# Nanobody swaps against a Spo0A C-terminal domain-containing protein

The target was a bacterial protein annotated as sporulation initiation factor Spo0A C-terminal domain-containing protein.

Target sequence: MKMEKILKKVARANGVTVKEVETEIQAAINEAWNNPPDDAAAVYQRKVPCMGEIPTPDEFIRFMANEIRINNQI

Starting nanobody, numbered sequentially along the chain: QVQLQESGGGLVQAGGSLRLSCAASGNPFIPLSMGWYRQAPGKERELVAGILGGRLTEYADSVKGRFTISRDNAKNTVYLQMNSLKPEDTAVYYCAVSYSSFGFGEEYFDYWGQGTQVTVSS

The two are predicted to dock like this:
């Protein structure tokens, strides 16, 4: 519900559909996965659990939310 | 750890322009969303502009048509072009980034810069 409201707000602000917002987010992830800035980034990308070769937006944010939680536990 | 470095603030006369920059470092991924908040003395911090992915944006009503947010993913940098500045734009401007959310609400940003002062004189 809260995620859906966020996507709808972004869609309205940009004159697009929620599906188009999801597609744009996926496009940003695809670009990052296809063009890692260095070898360390490429190695870290392989840690993201995903069903395919490139994570979906949901797979990416779940991984990152967990990484941020772990790094903040000091 | 992620660090954000704002630059480009300063003193400018009404009607003038400034360009703020904020570079993110310390995370191997690009942020999903980046944005700018501002806080004037005695006021609540408010969203100025946000950008999600490469081109999806949101602006506060008070800055639409005058401010433009953009990003350069190769440099992990977000920009805020501020034109037609007014004394009411005087505030500390903070950049913020999220790796774990698509929203621009204050609670969705994971990391915040220390802020840069923008002062617009009449």

All structures and outcomes here were predicted by computer, not measured in an assay.

## F29I/Y108D

The binder's F29, in CDR1, sat against target W33, Y44, Q45, F60, F63 and M64, while Y108 in CDR3 touched target K2 and I6. The predicted call for F29I/Y108D was stronger binding, and it became the running best.

The isoleucine lost target F63 and M64, and the aspartate only grazed I6, but binder P28 gained target A40 and binder L32 gained target I29 and I61. CDR1 may have settled more comfortably, though neither swap could be credited alone.

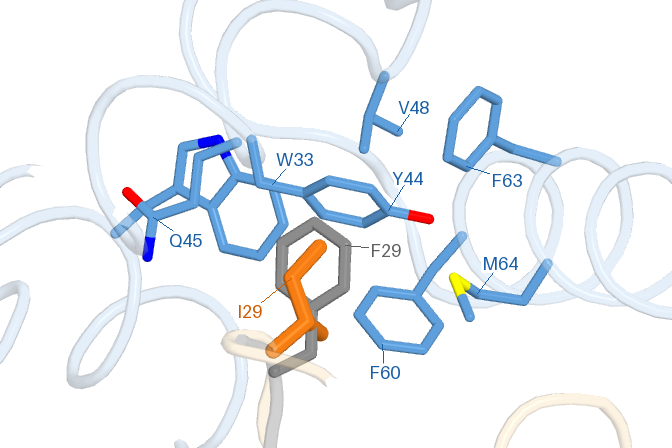
F29I beside target W33, Y44, F60 and F63, with the old side chain gray, the new one orange and target residues blue. Each close-up shows one of several predicted models, with close polar atoms joined by dashes; some don't hold up in repeat predictions, and the text doesn't count them.

## F102L/G103E

In CDR3, F102 lay against target M3, L7, I25, P57 and I61, and G103 skimmed target I6. This mutant's predicted grip was no tighter or looser, so the running best stayed.

The leucine kept target L7 and I61 and added I6, but gave up the rest. The glutamate formed a salt bridge with target K9, which may have offset the smaller hydrophobic footprint.

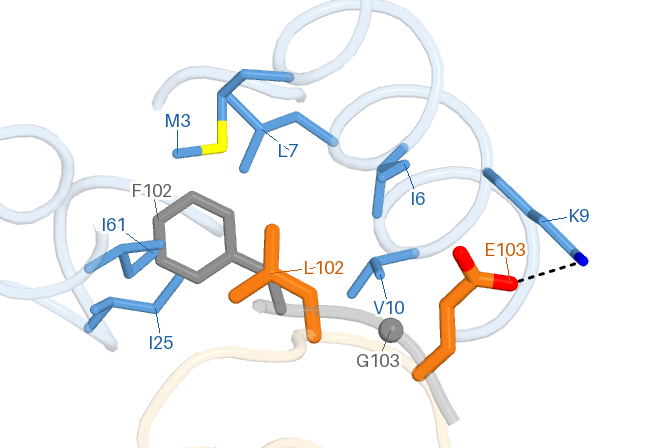
F102L/G103E with target M3, I6, L7, K9 and I61.

## P28V/L32V

In CDR1, P28 touched target A40, A41 and Y44, and L32 reached target I29, F60 and I61. The predicted binding outlook for P28V/L32V was strongly negative, and it was dropped.

V28 retained only target Y44, and V32 only target F60. A shorter side chain at 32 probably left hydrophobic surface uncovered, and losing proline may have loosened the loop.

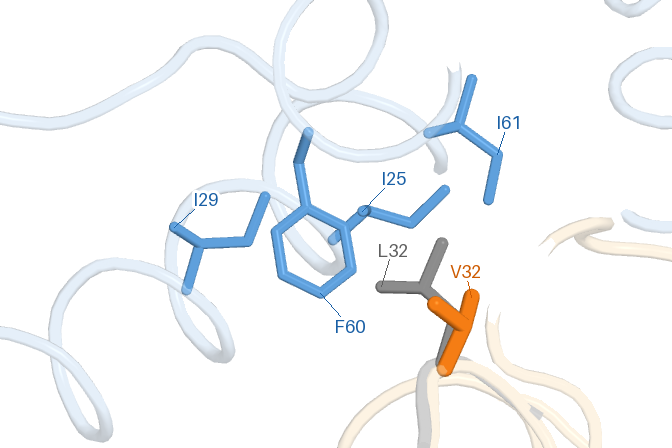
L32V with target I25, I29, F60 and I61.

## L32I/E58I

Binder L32 rested on target I29, F60 and I61, while E58 in CDR2 only brushed target K9 and A13 in this model. L32I/E58I yielded a binder predicted to grip as firmly as the running best, and it was not kept.

I32 traded target I61 for I25, and I58 lay against target K9 and A13. Isoleucine matches leucine in size, which plausibly kept the hydrophobic patch covered.

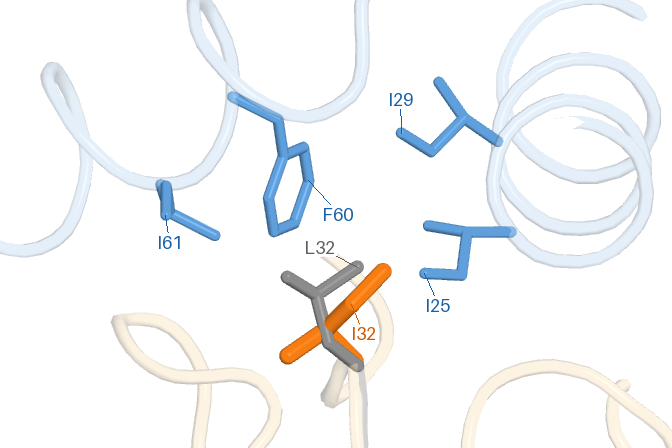
L32I with target I25, I29, F60 and I61.

## G54R

G54 in CDR2 made only glancing contact with target A28. The prediction for G54R was essentially unchanged binding, so glycine stayed.

The arginine leaned on target A28 and formed a salt bridge with E24, while binder L32 lost target I61. Exposed ion pairs often barely repay the cost of shedding water, which may have applied here.

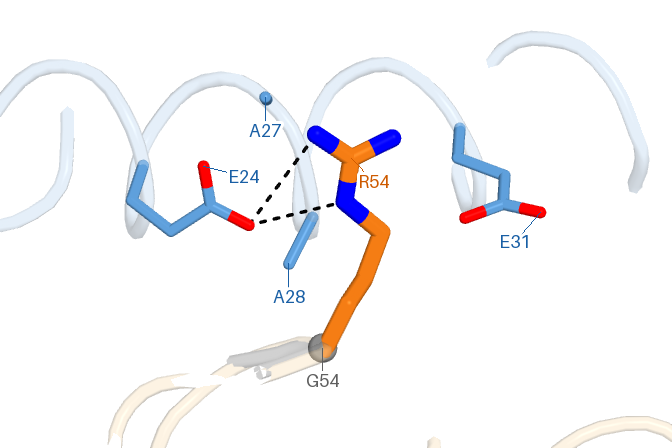
G54R with target E24, A28 and E31.

## G53P/Y111K

G53 in CDR2 grazed target A28, and Y111 at the end of CDR3 rested on target I68. The modelled grip of this mutant was far looser, and it was discarded.

The proline hardly reached target I25 and A28, and the lysine exchanged the I68 contact for a hydrogen bond to the backbone of target I74. Binder R55 also stopped resting against target E24. Proline may have strained CDR2, or the tyrosine's hydrophobic contact may have been missed.

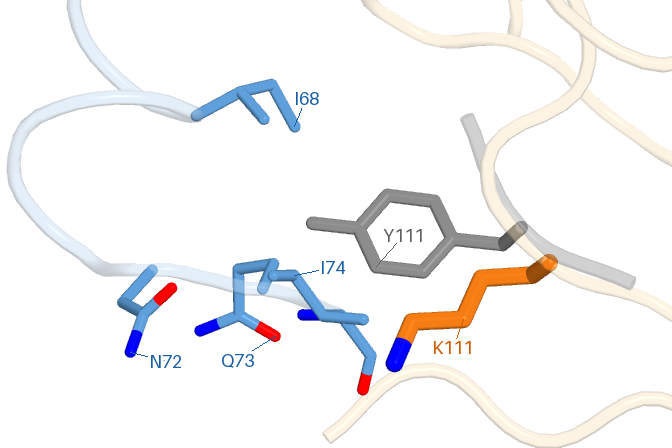
Y111K with target I68 and I74.

## I29L

The binder's I29 touched target W33, Y44, Q45 and F60. The computed binding outlook for I29L was positive, and it became the running best.

Leucine kept those contacts and recovered target F63 and M64, while binder I30 gained target A28. Because this swap came alone, the gain belonged to it. Leucine branches farther from the backbone than isoleucine, which probably let it reach deeper into this aromatic pocket.

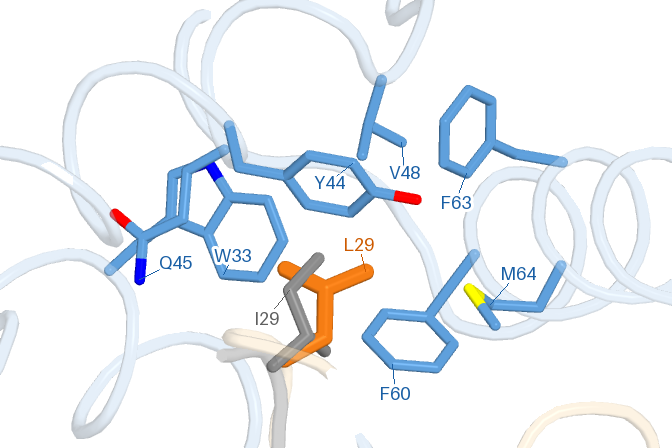
I29L with target W33, Y44, F60, F63 and M64.

## L56Y/S100Y

L56 in CDR2 nestled among target V10, N14, V21 and E24, and S100 in CDR3 touched target A65. L56Y/S100Y gave a binder predicted to hold far less firmly than the running best, and it was dropped.

The model could not place it reliably, so there were no trustworthy contacts to read. One guess was that a rigid ring did not fit the leucine's niche, but either tyrosine could have been responsible.

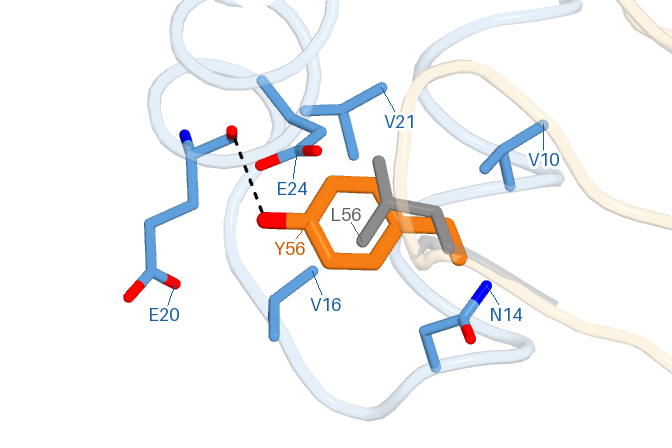
L56Y with target V10, N14, V21 and E24.

## Y99F/S100P

In CDR3, Y99 lay on target M64 and S100 on target A65. The predicted call was much weaker binding, so the running best stood.

Both new residues kept those partners and added target I68, yet binder F102 lost target P57, and binder E58 lost its salt bridge with target K9. Proline's constrained backbone may have shifted CDR3, although the missing tyrosine hydroxyl could also have mattered.

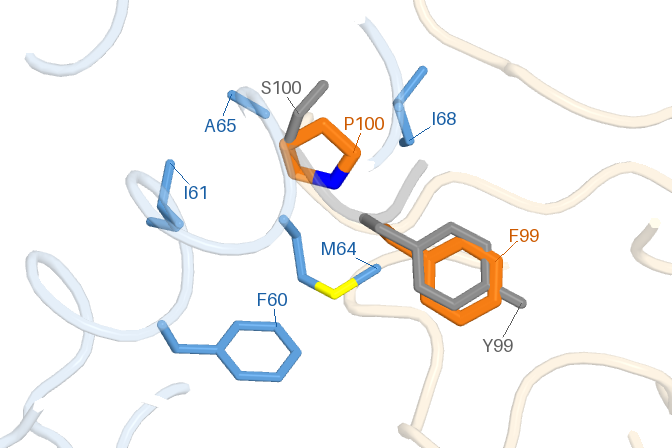
Y99F/S100P with target M64, A65 and I68.

## L32F/L52M

Binder L32 touched target I29 and F60, and L52 in CDR2 touched target V10 and I25. This mutant's predicted grip was much looser, and it was set aside.

The phenylalanine added target I25 and I61, the methionine kept the leucine's partners, and binder F102 lost target L7. With binder positions 32, 52 and 102 converging around target I25, crowding was a plausible cause.

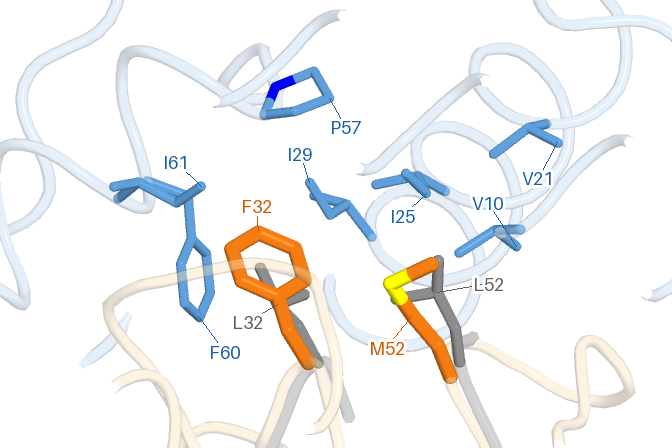
L32F/L52M with target V10, I25, I29, F60 and I61.

## G105E

G105 in CDR3 had no consistent contact with the target. The predicted outlook for G105E was neutral, and it was not carried forward.

The glutamate formed a salt bridge with target K9. That lysine already paired with binder E58, so another acidic partner probably had little to add.

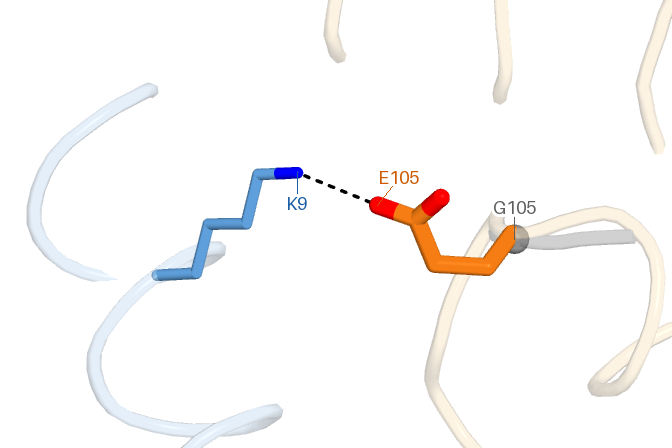
G105E with target K9.

## N27M/T57Q

N27 in CDR1 skimmed target Y44 and M64, and T57 in CDR2 made a backbone hydrogen bond to target N14. N27M/T57Q produced a binder expected to grip just as firmly, leaving the running best in place.

The methionine settled against target Y44 and M64, apparently too peripherally to matter. The glutamine preserved the hydrogen bond, as suited an interaction made through the main chain.

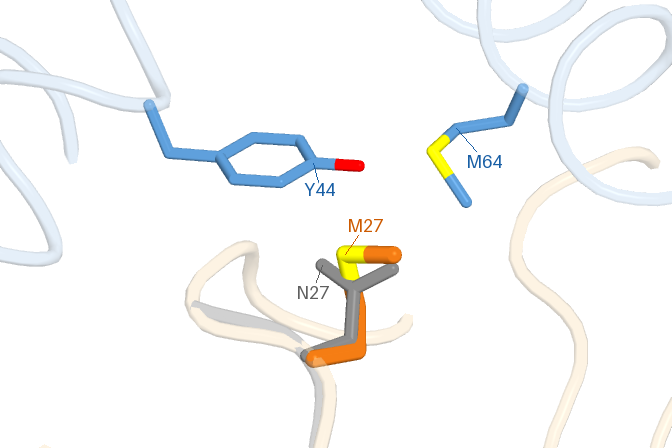
N27M with target Y44 and M64.

## T57Y/S101D

Binder T57 held that backbone bond to target N14, while S101 in CDR3 lightly touched target M3, I6 and I61. The prediction here was sharply reduced binding, and the mutant was dropped.

The tyrosine kept the bond and the aspartate paired with target K2, but binder E58 lost its bridge to target K9. A charge beside hydrophobic residues may have been costly, or the tyrosine may have disturbed its neighbor E58.

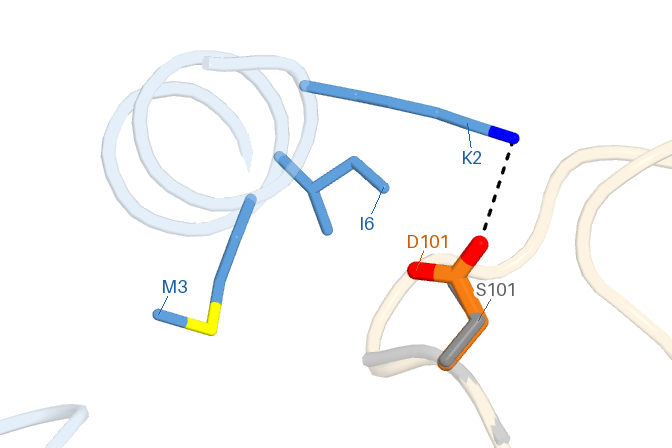
S101D with target K2, M3 and I6.

## G54N/S100R

Binder G54 grazed target A28, and S100 touched target A65. The modelled grip of G54N/S100R was tighter, making it the running best.

The asparagine rested on target A28 and hydrogen-bonded to E31, while the arginine spanned target A65 and I68, presumably with its long aliphatic stem. Binder N27, L32 and Y99 also gained target Y44, I61 and F60, respectively. Either swap, or both, could have improved the fit.

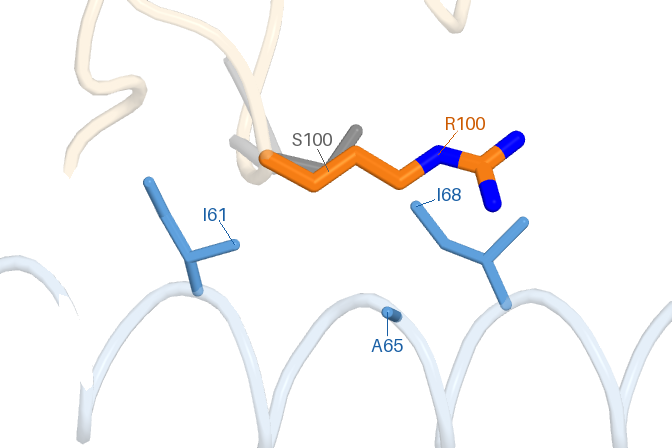
S100R with target I61, A65 and I68.

## L29W/L32A

Binder L29 filled the pocket of target W33, Y44, Q45, F60, F63 and M64, and L32 covered target I29, F60 and I61. The computed binding outlook was strongly negative, so both leucines stayed.

The tryptophan gained target V48 but lost F60, and the alanine scarcely reached F60 or I61. Binder Y99 lost target F60 too. Uncovering that ring was a likely cause, whether through excess bulk at 29 or too little at 32.

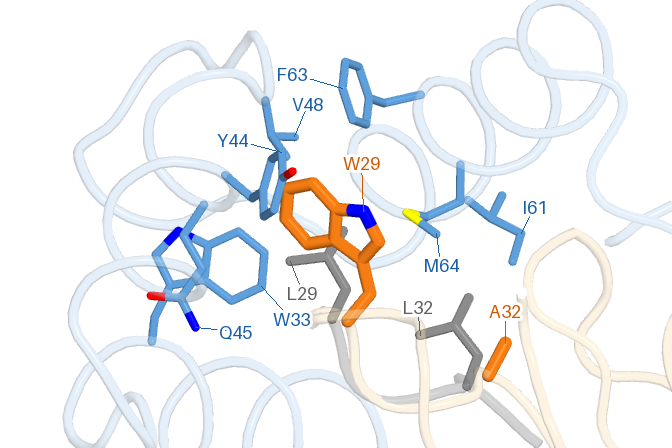
L29W/L32A with target W33, Y44, V48, I61 and F63.

## L29K/Y99H

Binder L29 occupied the same aromatic pocket, with Y99 alongside on target F60 and M64. L29K/Y99H yielded a binder predicted to grip far less firmly than the running best, and it was discarded.

No dependable docked arrangement emerged. Burying a lysine's charge in that pocket would be expensive, and the more polar histidine may have compounded the problem.

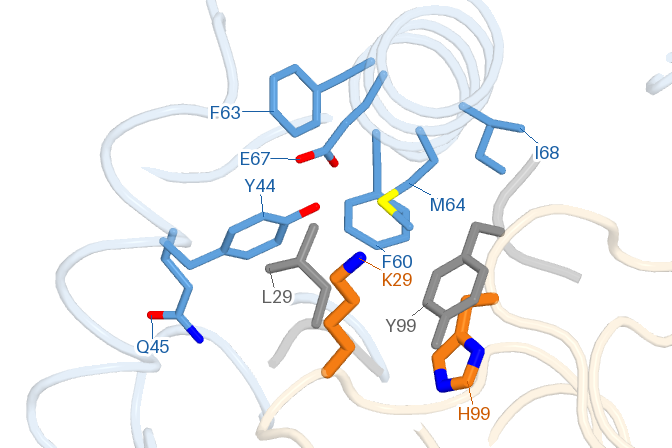
L29K/Y99H with target Y44, F60, F63 and M64.

## N54Q/D108N

Binder N54 touched target A28 and hydrogen-bonded to E31, while D108 only brushed target I6. The predicted call was weaker binding, so the running best held.

The glutamine found no stable target contact, N108 still just grazed target I6, and binder Y99 lost target F60. The extra methylene at 54 probably misplaced the amide, though removing the charge at 108 may have contributed.

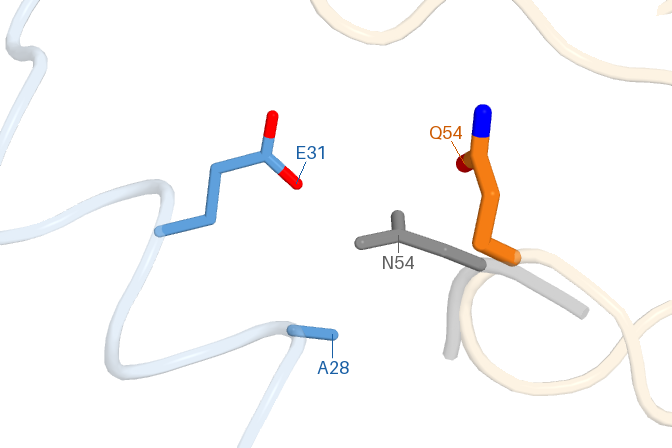
N54Q with target A28 and E31.

## L52N/E58D

Binder L52 lay against target V10 and I25, and E58 formed a salt bridge with target K9. This mutant's predicted grip was far looser, and it was not kept.

Its position on the target was too uncertain to interpret. Asparagine would be a poor partner for those hydrophobic residues, and the shorter aspartate might have struggled to reach K9.

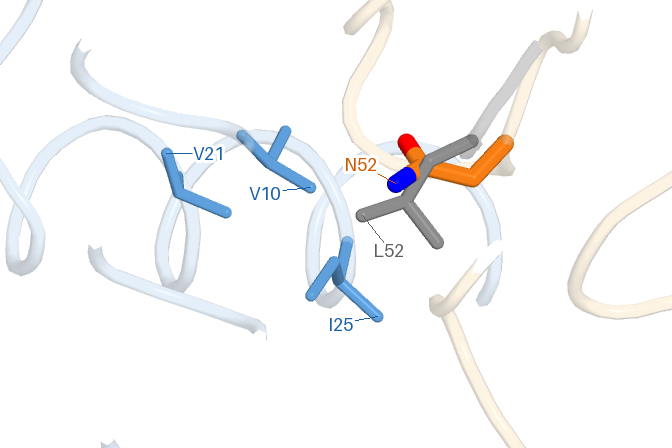
L52N, laid onto the earlier design's pose, with target V10, V21 and I25.

## The best design and what the predictions favored

The best design overall carried F29L/G54N/S100R/Y108D. It had a confidently modelled interface and was predicted to bind far better than the start.

Final sequence: QVQLQESGGGLVQAGGSLRLSCAASGNPLIPLSMGWYRQAPGKERELVAGILGNRLTEYADSVKGRFTISRDNAKNTVYLQMNSLKPEDTAVYYCAVSYRSFGFGEEDFDYWGQGTQVTVSS

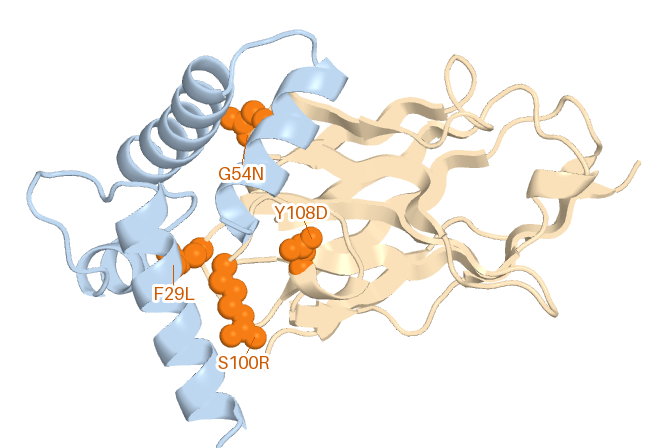
The whole final complex, with the target pale blue, the binder pale orange and side chains that differ from the start as orange spheres.

The predictions favored well-fitted hydrophobic side chains across the target's helices. The clearest preference was leucine over isoleucine at binder 29, in the pocket around target W33, Y44, F60 and F63. Binder 32 appeared to need leucine or isoleucine against target I29 and F60. The rest of the hydrophobic surface came mainly from binder P28, L52, L56, Y99 and F102, with Y111 on target I68.

At the edges, the models favored asparagine at binder 54 facing target E31 together with arginine at 100 over target A65 and I68. The favored design also had aspartate at 108 and kept binder R55 and E58 paired with target E24 and K9. Extra salt bridges brought no predicted gain.

The predictions argued against charged or polar residues in the hydrophobic sites, tryptophan at binder 29, smaller or bulkier residues at 32, tyrosine at 56 or 100, and new prolines at 53 or 100. Those warnings all came from paired swaps, so each individual culprit remained an inference.